This site on a phage protein poses a mixed chemical problem: its helices and loops set greasy side chains among acidic and basic ones, so an antibody Fv must cover nonpolar surface without stranding charges. All structures and effects on binding here are computational judgments of a modelled interface, not measurements.

Target: MQLTIKNKDLNTLYRVLDKIKITNMRANRGRAKLLAKVVDKINEYAKDETDLIDMYAAKDKDDKFVIDEHKNIKLADPAKLDELNDLLNELADEEIVIKGGEYSKRFIDFLNFLEECEDEFTSSEIILIDNILEQFEESKKGE

Starting Fv: VH: EVQLVQSGAEVKKPGASVKVSCKASGFDFSELFMHWVRQRPGQGLEWIGWILIKVGLEMFDPKFQGKARITVDASISTAYLELSRLRSDDTAVYYCSRFELDYWGQGTLVTVSS VL: AVVMTQTPLSLPVTLGQPASISCKSSQSQIKSSWLNEFNWFQQRPGQSPKRLIYLISDRDSGVPDRFSGSGSGTDFTLKISRVEAEDLGVYYCWQGNIPSQTFGQGTKLEIK

Predicted complex (target, then binder):
Amino acid sequence: MQLTIKNKDLNTLYRVLDKIKITNMRANRGRAKLLAKVVDKINEYAKDETDLIDMYAAKDKDDKFVIDEHKNIKLADPAKLDELNDLLNELADEEIVIKGGEYSKRFIDFLNFLEECEDEFTSSEIILIDNILEQFEESKKGE
Amino acid sequence: EVQLVQSGAEVKKPGASVKVSCKASGFDFSELFMHWVRQRPGQGLEWIGWILIKVGLEMFDPKFQGKARITVDASISTAYLELSRLRSDDTAVYYCSRFELDYWGQGTLVTVSS
Amino acid sequence: AVVMTQTPLSLPVTLGQPASISCKSSQSQIKSSWLNEFNWFQQRPGQSPKRLIYLISDRDSGVPDRFSGSGSGTDFTLKISRVEAEDLGVYYCWQGNIPSQTFGQGTKLEIK
Repeated sequence: MQLTIKNKDLNTLYRVLDKIKITNMRANRGRAKLLAKVVDKINEYAKDETDLIDMYAAKDKDDKFVIDEHKNIKLADPAKLDELNDLLNELADEEIVIKGGEYSKRFIDFLNFLEECEDEFTSSEIILIDNILEQFEESKKGE
Repeated sequence: EVQLVQSGAEVKKPGASVKVSCKASGFDFSELFMHWVRQRPGQGLEWIGWILIKVGLEMFDPKFQGKARITVDASISTAYLELSRLRSDDTAVYYCSRFELDYWGQGTLVTVSS
Repeated sequence: AVVMTQTPLSLPVTLGQPASISCKSSQSQIKSSWLNEFNWFQQRPGQSPKRLIYLISDRDSGVPDRFSGSGSGTDFTLKISRVEAEDLGVYYCWQGNIPSQTFGQGTKLEIK
């Protein structure tokens, strides 16, 4: 079992997994293992974004970012702002894969719980959940 | 449940350093951001900086660069804020908070006076 | 990175009446994907700050439905439909981006 998620949606997925309360032990273990993998992806995304900004940022003599009076990071070459923003947007839209591996049965237990979940979710959370459940339904068809 | 428990109040002289601790429980400490925020007497909240715990990458507001350091000891789920060269206007309550500032410590009063 | 401007800085109210707090952010040149990380915080006297609203309009668990957040772009609003005594305190807007975070100046909600 695996899920494909955009980097920009990872925070929303974290909030969904963090807020859901499950008494079924198998489903809750699936939730907890999925949450741990989401956190790993959040850390990777944050580092990748910071590394991109670091490549373009002006540095002082102590190798620290130069910050202007508006709390913006100065670019070493201001003409490259659009280039940096294009790369940041590409990174945000990048699809990452979360694989269940040895926990795939527990992920399925959680996803079956999520199909019947009656918890309150925000609009952005519902959209993300719907996407995840569509992927789950497609995985059931894929023999 | 998520809890952030900070070390006790400190009294320091100008020029000294202080190290405030923030012990986390109820979540996997090593996998999230930790923030430090201060509030001087009668004033608003000022963001100091954050650390991306797993990679040890720290970022600060410009007024705290070179003055603050954020470190972690993952074995005891504890983050630290160290401030150097303290001045009287560093007198404040210092808060830790996680990720998107969803949970806050109780605050640590640091008083800097001669 | 942004500059956050809150208005008003002091808001005297009558209990049972509505209140509205505005926050305006400057536009960041570096367009982090986290630009929609806009939150409101409540700080009651003598307490730590508490997150009230996240993602512009989403209430945290246990926050009464008399609180609502709205806004887009650079303009955001927190509304309290009927102020109660427990709502008194200071309210902060906040915008969080990698690499920087910014609080507004705060709005003190107090009895007329």

Numbering runs sequentially along each chain, not by an antibody scheme. Binder residues carry HC (heavy chain) or LC (light chain), and unprefixed residues belong to the target. The baseline is the best design so far.

## Mutant 1

Q: Would swapping the starting design for HC E31W improve predicted binding?

A: No, it is a lateral move. In CDR-H1, HC Glu31 touches Val39 and hydrogen-bonds through its backbone to Asn43, but sits near the like-charged Asp40. Tryptophan removes that repulsion and reaches Tyr14. However, the Asn43 bond goes, as do the links from HC Phe99 to Ile42 and HC Glu100 to Asn11. Gains and losses seem to cancel, and the baseline stays.

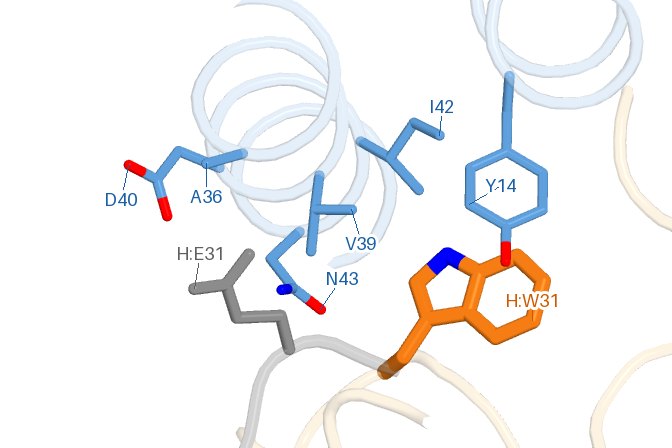
HC E31W near target Tyr14, Val39, Asp40 and Asn43, with the old side chain gray, the new one orange and the target blue. Only one of the repeated predictions is pictured each time, with dashes for its possible hydrogen bonds; some don't hold up in repeat predictions, and the text doesn't count them.

## Mutant 2

Q: Do HC L32V, HC L57Y, LC I30L and LC I98Y together weaken the interaction?

A: Yes, the predicted weakening is severe. In the baseline, HC Leu32 covers Tyr14 and Val39, HC Leu57 meets Thr50, LC Ile30 nestles against Ile53, Ile73 and Leu84, and LC Ile98 touches Ala46. Reshaping these nonpolar contacts may spoil the fit, but the mutant has no reliable pose and no single change can be blamed.

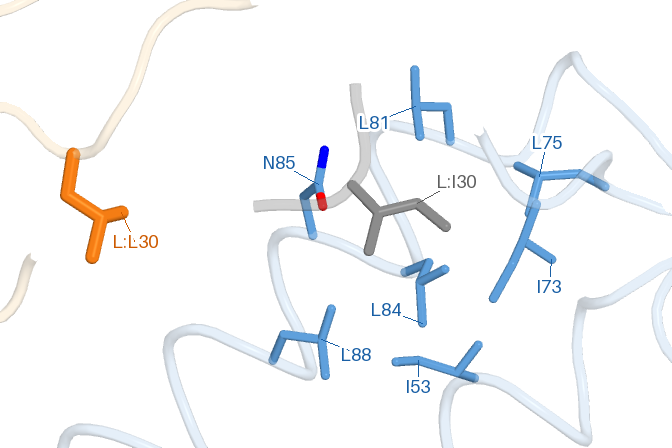
LC I30L overlaid on the baseline pose, near target Ile53, Ile73 and Leu84.

## Mutant 3

Q: Does LC Q29L leave binding unchanged?

A: No, predicted binding goes up. In CDR-L1, leucine keeps the glutamine's contact with Leu81 and backbone bond to Asn85, and adds packing and a backbone bond with Asn72. A nonpolar side chain plausibly suits Leu81 better. Elsewhere, LC Trp34 gains backbone bonds to Asn11 and Glu49 and LC Ile98 reaches Ile53, while HC Met59 leaves Phe65. This becomes the baseline.

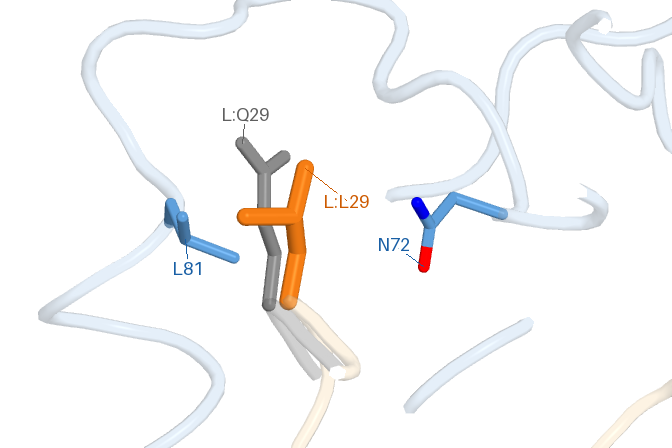
LC Q29L beside target Asn72 and Leu81.

## Mutant 4

Q: Would adopting LC S28N, S33P, W34F and Y54V improve on the baseline?

A: Yes, an improvement is predicted. LC Pro33 trades serine's backbone bond to Glu49 for packing on Leu88 and Ala92. LC Phe34 keeps tryptophan's contacts with Tyr45, Ala46 and Glu49, losing Asn11 but adding Ile42. LC Val54 still meets Arg15, without tyrosine's bond to Glu125, and LC Asn28 only grazes Asn72, as serine does. Better nonpolar coverage may explain the gain, though the credit cannot be divided. All four changes carry forward.

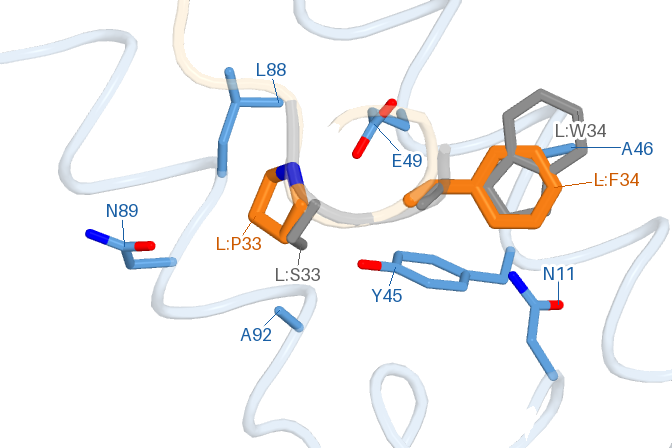
LC W34F and S33P among target Tyr45, Ala46, Glu49, Leu88 and Ala92.

## Mutant 5

Q: Does HC F99G weaken the interaction?

A: Yes, drastically in the prediction. HC Phe99, in CDR-H3, rests against Tyr14 and Ile42. Glycine probably leaves that patch uncovered and loosens the loop, and no dependable pose emerges.

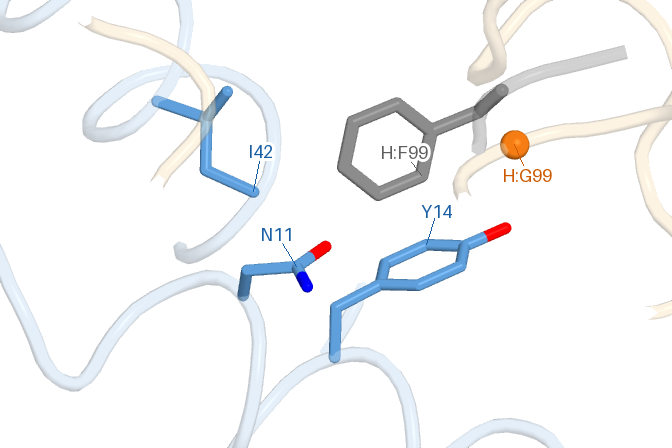
HC F99G beside target Asn11, Tyr14 and Ile42.

## Mutant 6

Q: Do HC L52D, HC L57I, LC I30D and LC D58E leave binding unchanged?

A: No, predicted binding falls sharply. In the baseline, HC Leu52 skims Asn43 and Ala46, HC Leu57 touches Thr50, and LC Asp58 hydrogen-bonds to Thr122 and Ser124. Putting a charge where LC Ile30 meets Ile53, Ile73 and Leu84 looks costly, but with four changes and an uncertain pose, that is only a suspicion.

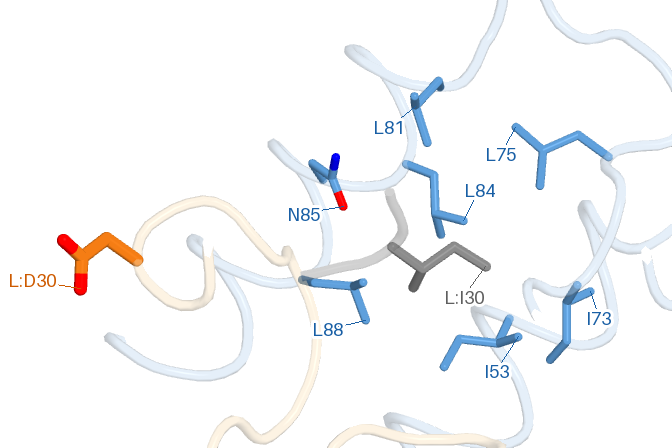
LC I30D superimposed on the baseline pose, near target Ile53, Ile73 and Leu84.

## Mutant 7

Q: Would a mutant with HC L32I, HC R98M, HC Y103R and LC L29F be an improvement?

A: No, it is a major predicted setback, with no trustworthy pose. Methionine cannot reproduce HC Arg98's salt bridge to Asp18 or its hydrogen bond to Tyr14. The other changes disturb HC Leu32 on Val39, LC Leu29 on Asn72 and Leu81, and HC Tyr103 at the fringe of Asp18. Any of them could contribute.

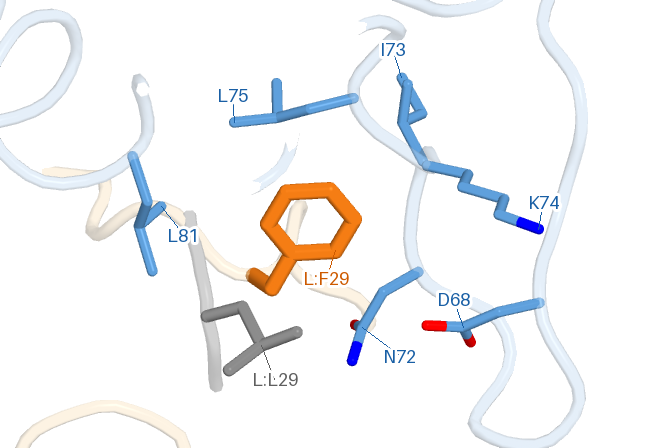
LC L29F near target Asn72, Ile73, Leu75 and Leu81.

## Mutant 8

Q: Does LC V54T weaken the interaction?

A: Yes, the modelled interaction weakens. The framework residue LC Val54 leans on Arg15, whereas the similarly sized threonine hardly reaches it. HC Val55 also loses Lys47. A hydroxyl probably suits arginine's hydrocarbon stem less well than a methyl does. Valine stays.

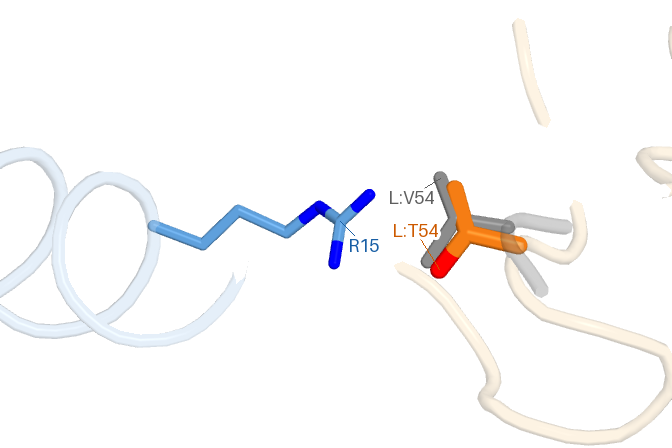
LC V54T beside target Arg15.

## Mutant 9

Q: Does LC P33R leave binding unchanged?

A: No, computed binding drops steeply. LC Pro33 fits against Leu88 and Ala92, where a long, charged arginine may be hard to accommodate. The model finds no convincing placement for this mutant.

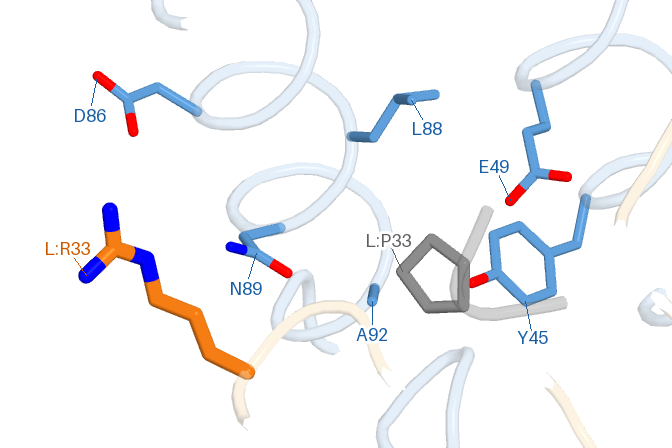
LC P33R laid onto the baseline pose, near target Glu49, Leu88 and Ala92.

## Mutant 10

Q: Would swapping the baseline for HC F99L improve binding?

A: No, a large setback is predicted, and the pose is unresolved. Leucine is nonpolar but lacks the flat ring that HC Phe99 presents to Tyr14 and Ile42. Greasiness alone appears insufficient here.

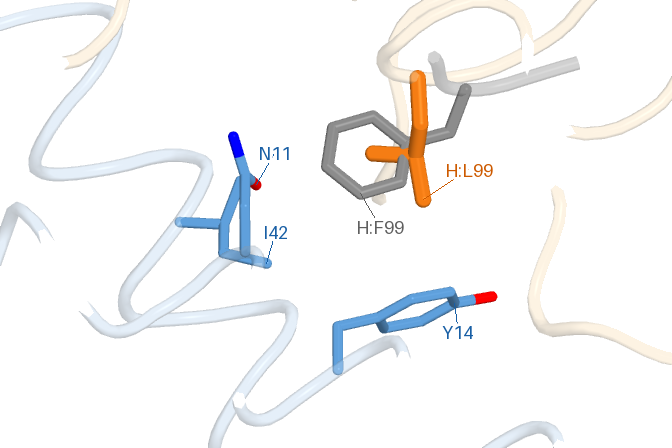
HC F99L next to target Asn11, Tyr14 and Ile42.

## Mutant 11

Q: Does HC F99Y weaken the interaction?

A: Yes, predicted binding is much weaker, again without a reliable pose. Tyrosine keeps the ring but adds a hydroxyl, which may lack room or a partner near Tyr14 and Ile42. Alongside glycine and leucine, this suggests a close fit to phenylalanine.

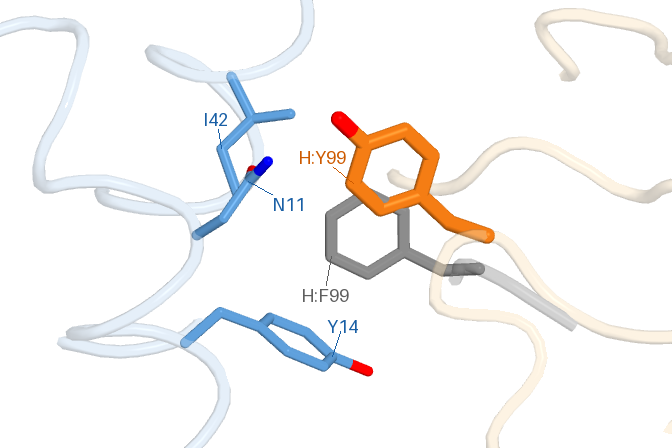
HC F99Y overlaid on the baseline pose, by target Asn11, Tyr14 and Ile42.

## Mutant 12

Q: Does LC V54P leave binding unchanged?

A: No, predicted binding goes down. Proline gives up most of valine's contact with Arg15, and LC Glu37 loses its salt bridge to that arginine. HC Lys54 gains Asn43, while HC Val55 loses Lys47. As with threonine, poorer support for Arg15 is a likely cause.

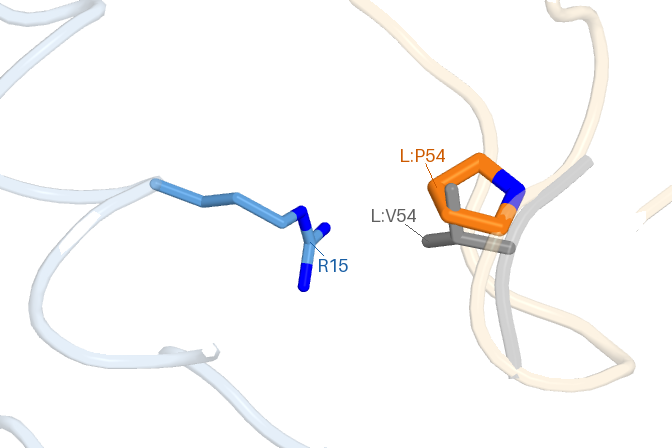
LC V54P next to target Arg15.

## Mutant 13

Q: Would replacing the baseline with HC F29V improve binding?

A: Yes, the predicted improvement is large. Neither side chain at this CDR-H1 position makes lasting contact with the target. In CDR-H2, however, HC Leu52 and HC Lys54 now pack against Asn43 and HC Leu57 reaches Ala46, while LC Ile30 loses Ile53. The smaller residue may let the heavy-chain loops settle differently, though the contacts do not establish why the gain is so big. This becomes the baseline.

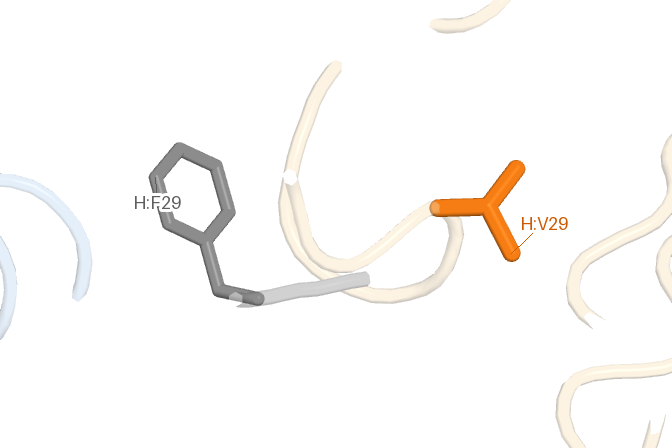
HC F29V, with no target residue close enough to draw.

## Mutant 14

Q: Do HC D102Y, LC I30L, LC F34Q and LC S100T weaken the interaction?

A: Yes, heavily in the model, which yields no credible pose. Removing HC Asp102's charge near Asp18 might seem helpful, and LC Ser100 only brushes Lys71. But LC Phe34's ring on Ile42, Tyr45 and Ala46 gives way to a polar amide, and LC Ile30 is reshaped beside Ile73 and Leu84. The individual effects remain unknown.

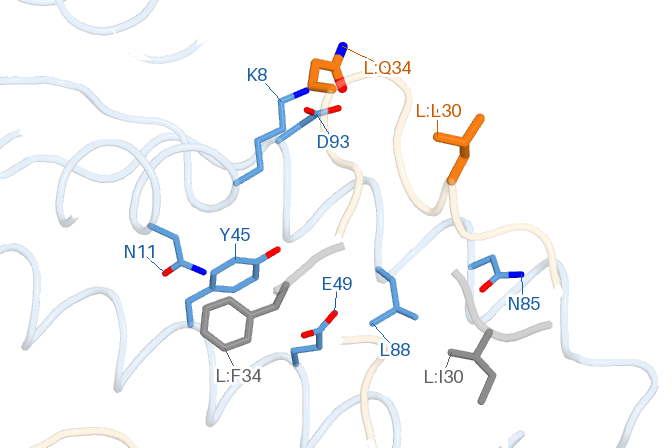
LC I30L and F34Q placed on the baseline pose, near target Tyr45, Glu49, Asn85 and Leu88.

## Mutant 15

Q: Does LC P33V leave binding unchanged?

A: Yes, predicted binding is essentially unchanged. Valine keeps proline's contact with Ala92 and loses Leu88, but its backbone hydrogen-bonds to Glu49, apparently an even trade. The baseline keeps proline.

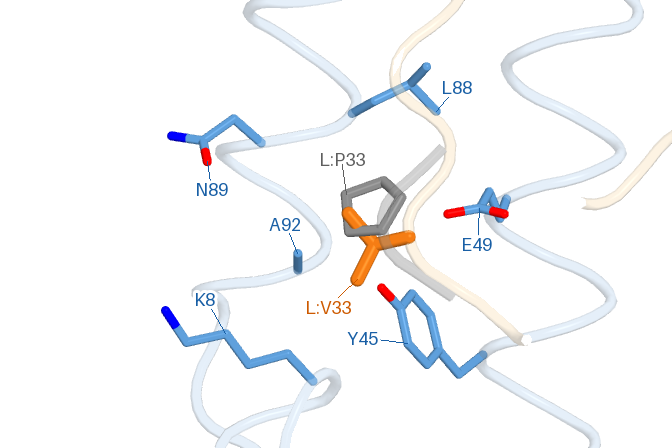
LC P33V among target Glu49, Leu88 and Ala92.

## What this target wants

The best design carries HC F29V and LC S28N, Q29L, S33P, W34F and Y54V. Its modelled interface is confident, and its predicted binding is far better than the starting design's.

Final Fv: VH: EVQLVQSGAEVKKPGASVKVSCKASGFDVSELFMHWVRQRPGQGLEWIGWILIKVGLEMFDPKFQGKARITVDASISTAYLELSRLRSDDTAVYYCSRFELDYWGQGTLVTVSS VL: AVVMTQTPLSLPVTLGQPASISCKSSQNLIKSPFLNEFNWFQQRPGQSPKRLIVLISDRDSGVPDRFSGSGSGTDFTLKISRVEAEDLGVYYCWQGNIPSQTFGQGTKLEIK

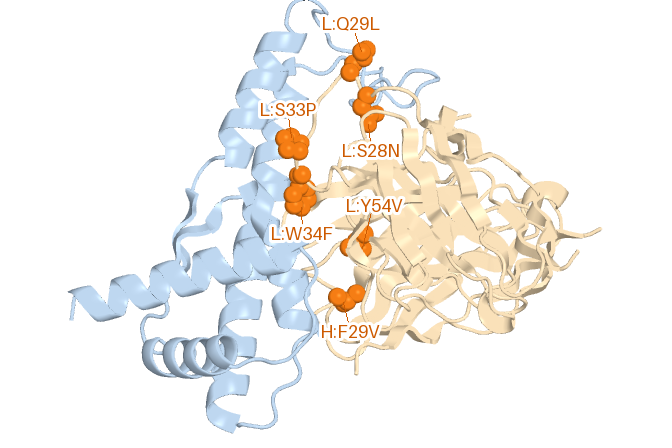
The final complex, with the target pale blue, the binder pale orange and the changed side chains as orange spheres.

The predictions favor closely fitted nonpolar side chains. Single changes support phenylalanine at HC 99 against Tyr14 and Ile42, leucine at LC 29 against Leu81, proline or valine at LC 33 by Ala92, and valine at LC 54 against Arg15. Valine at HC 29 appears to help indirectly.

LC Ile30 and LC Phe34 cover further nonpolar patches, while salt bridges join HC Arg98 to Asp18, HC Lys54 to Asp40, and HC Glu100 and LC Glu37 to Arg15. These look worth keeping, although none is tested alone.

The predictions disfavor glycine, leucine or tyrosine at HC 99, arginine at LC 33, and threonine or proline at LC 54. Even a substitution that looks conservative can carry a large predicted cost at this site.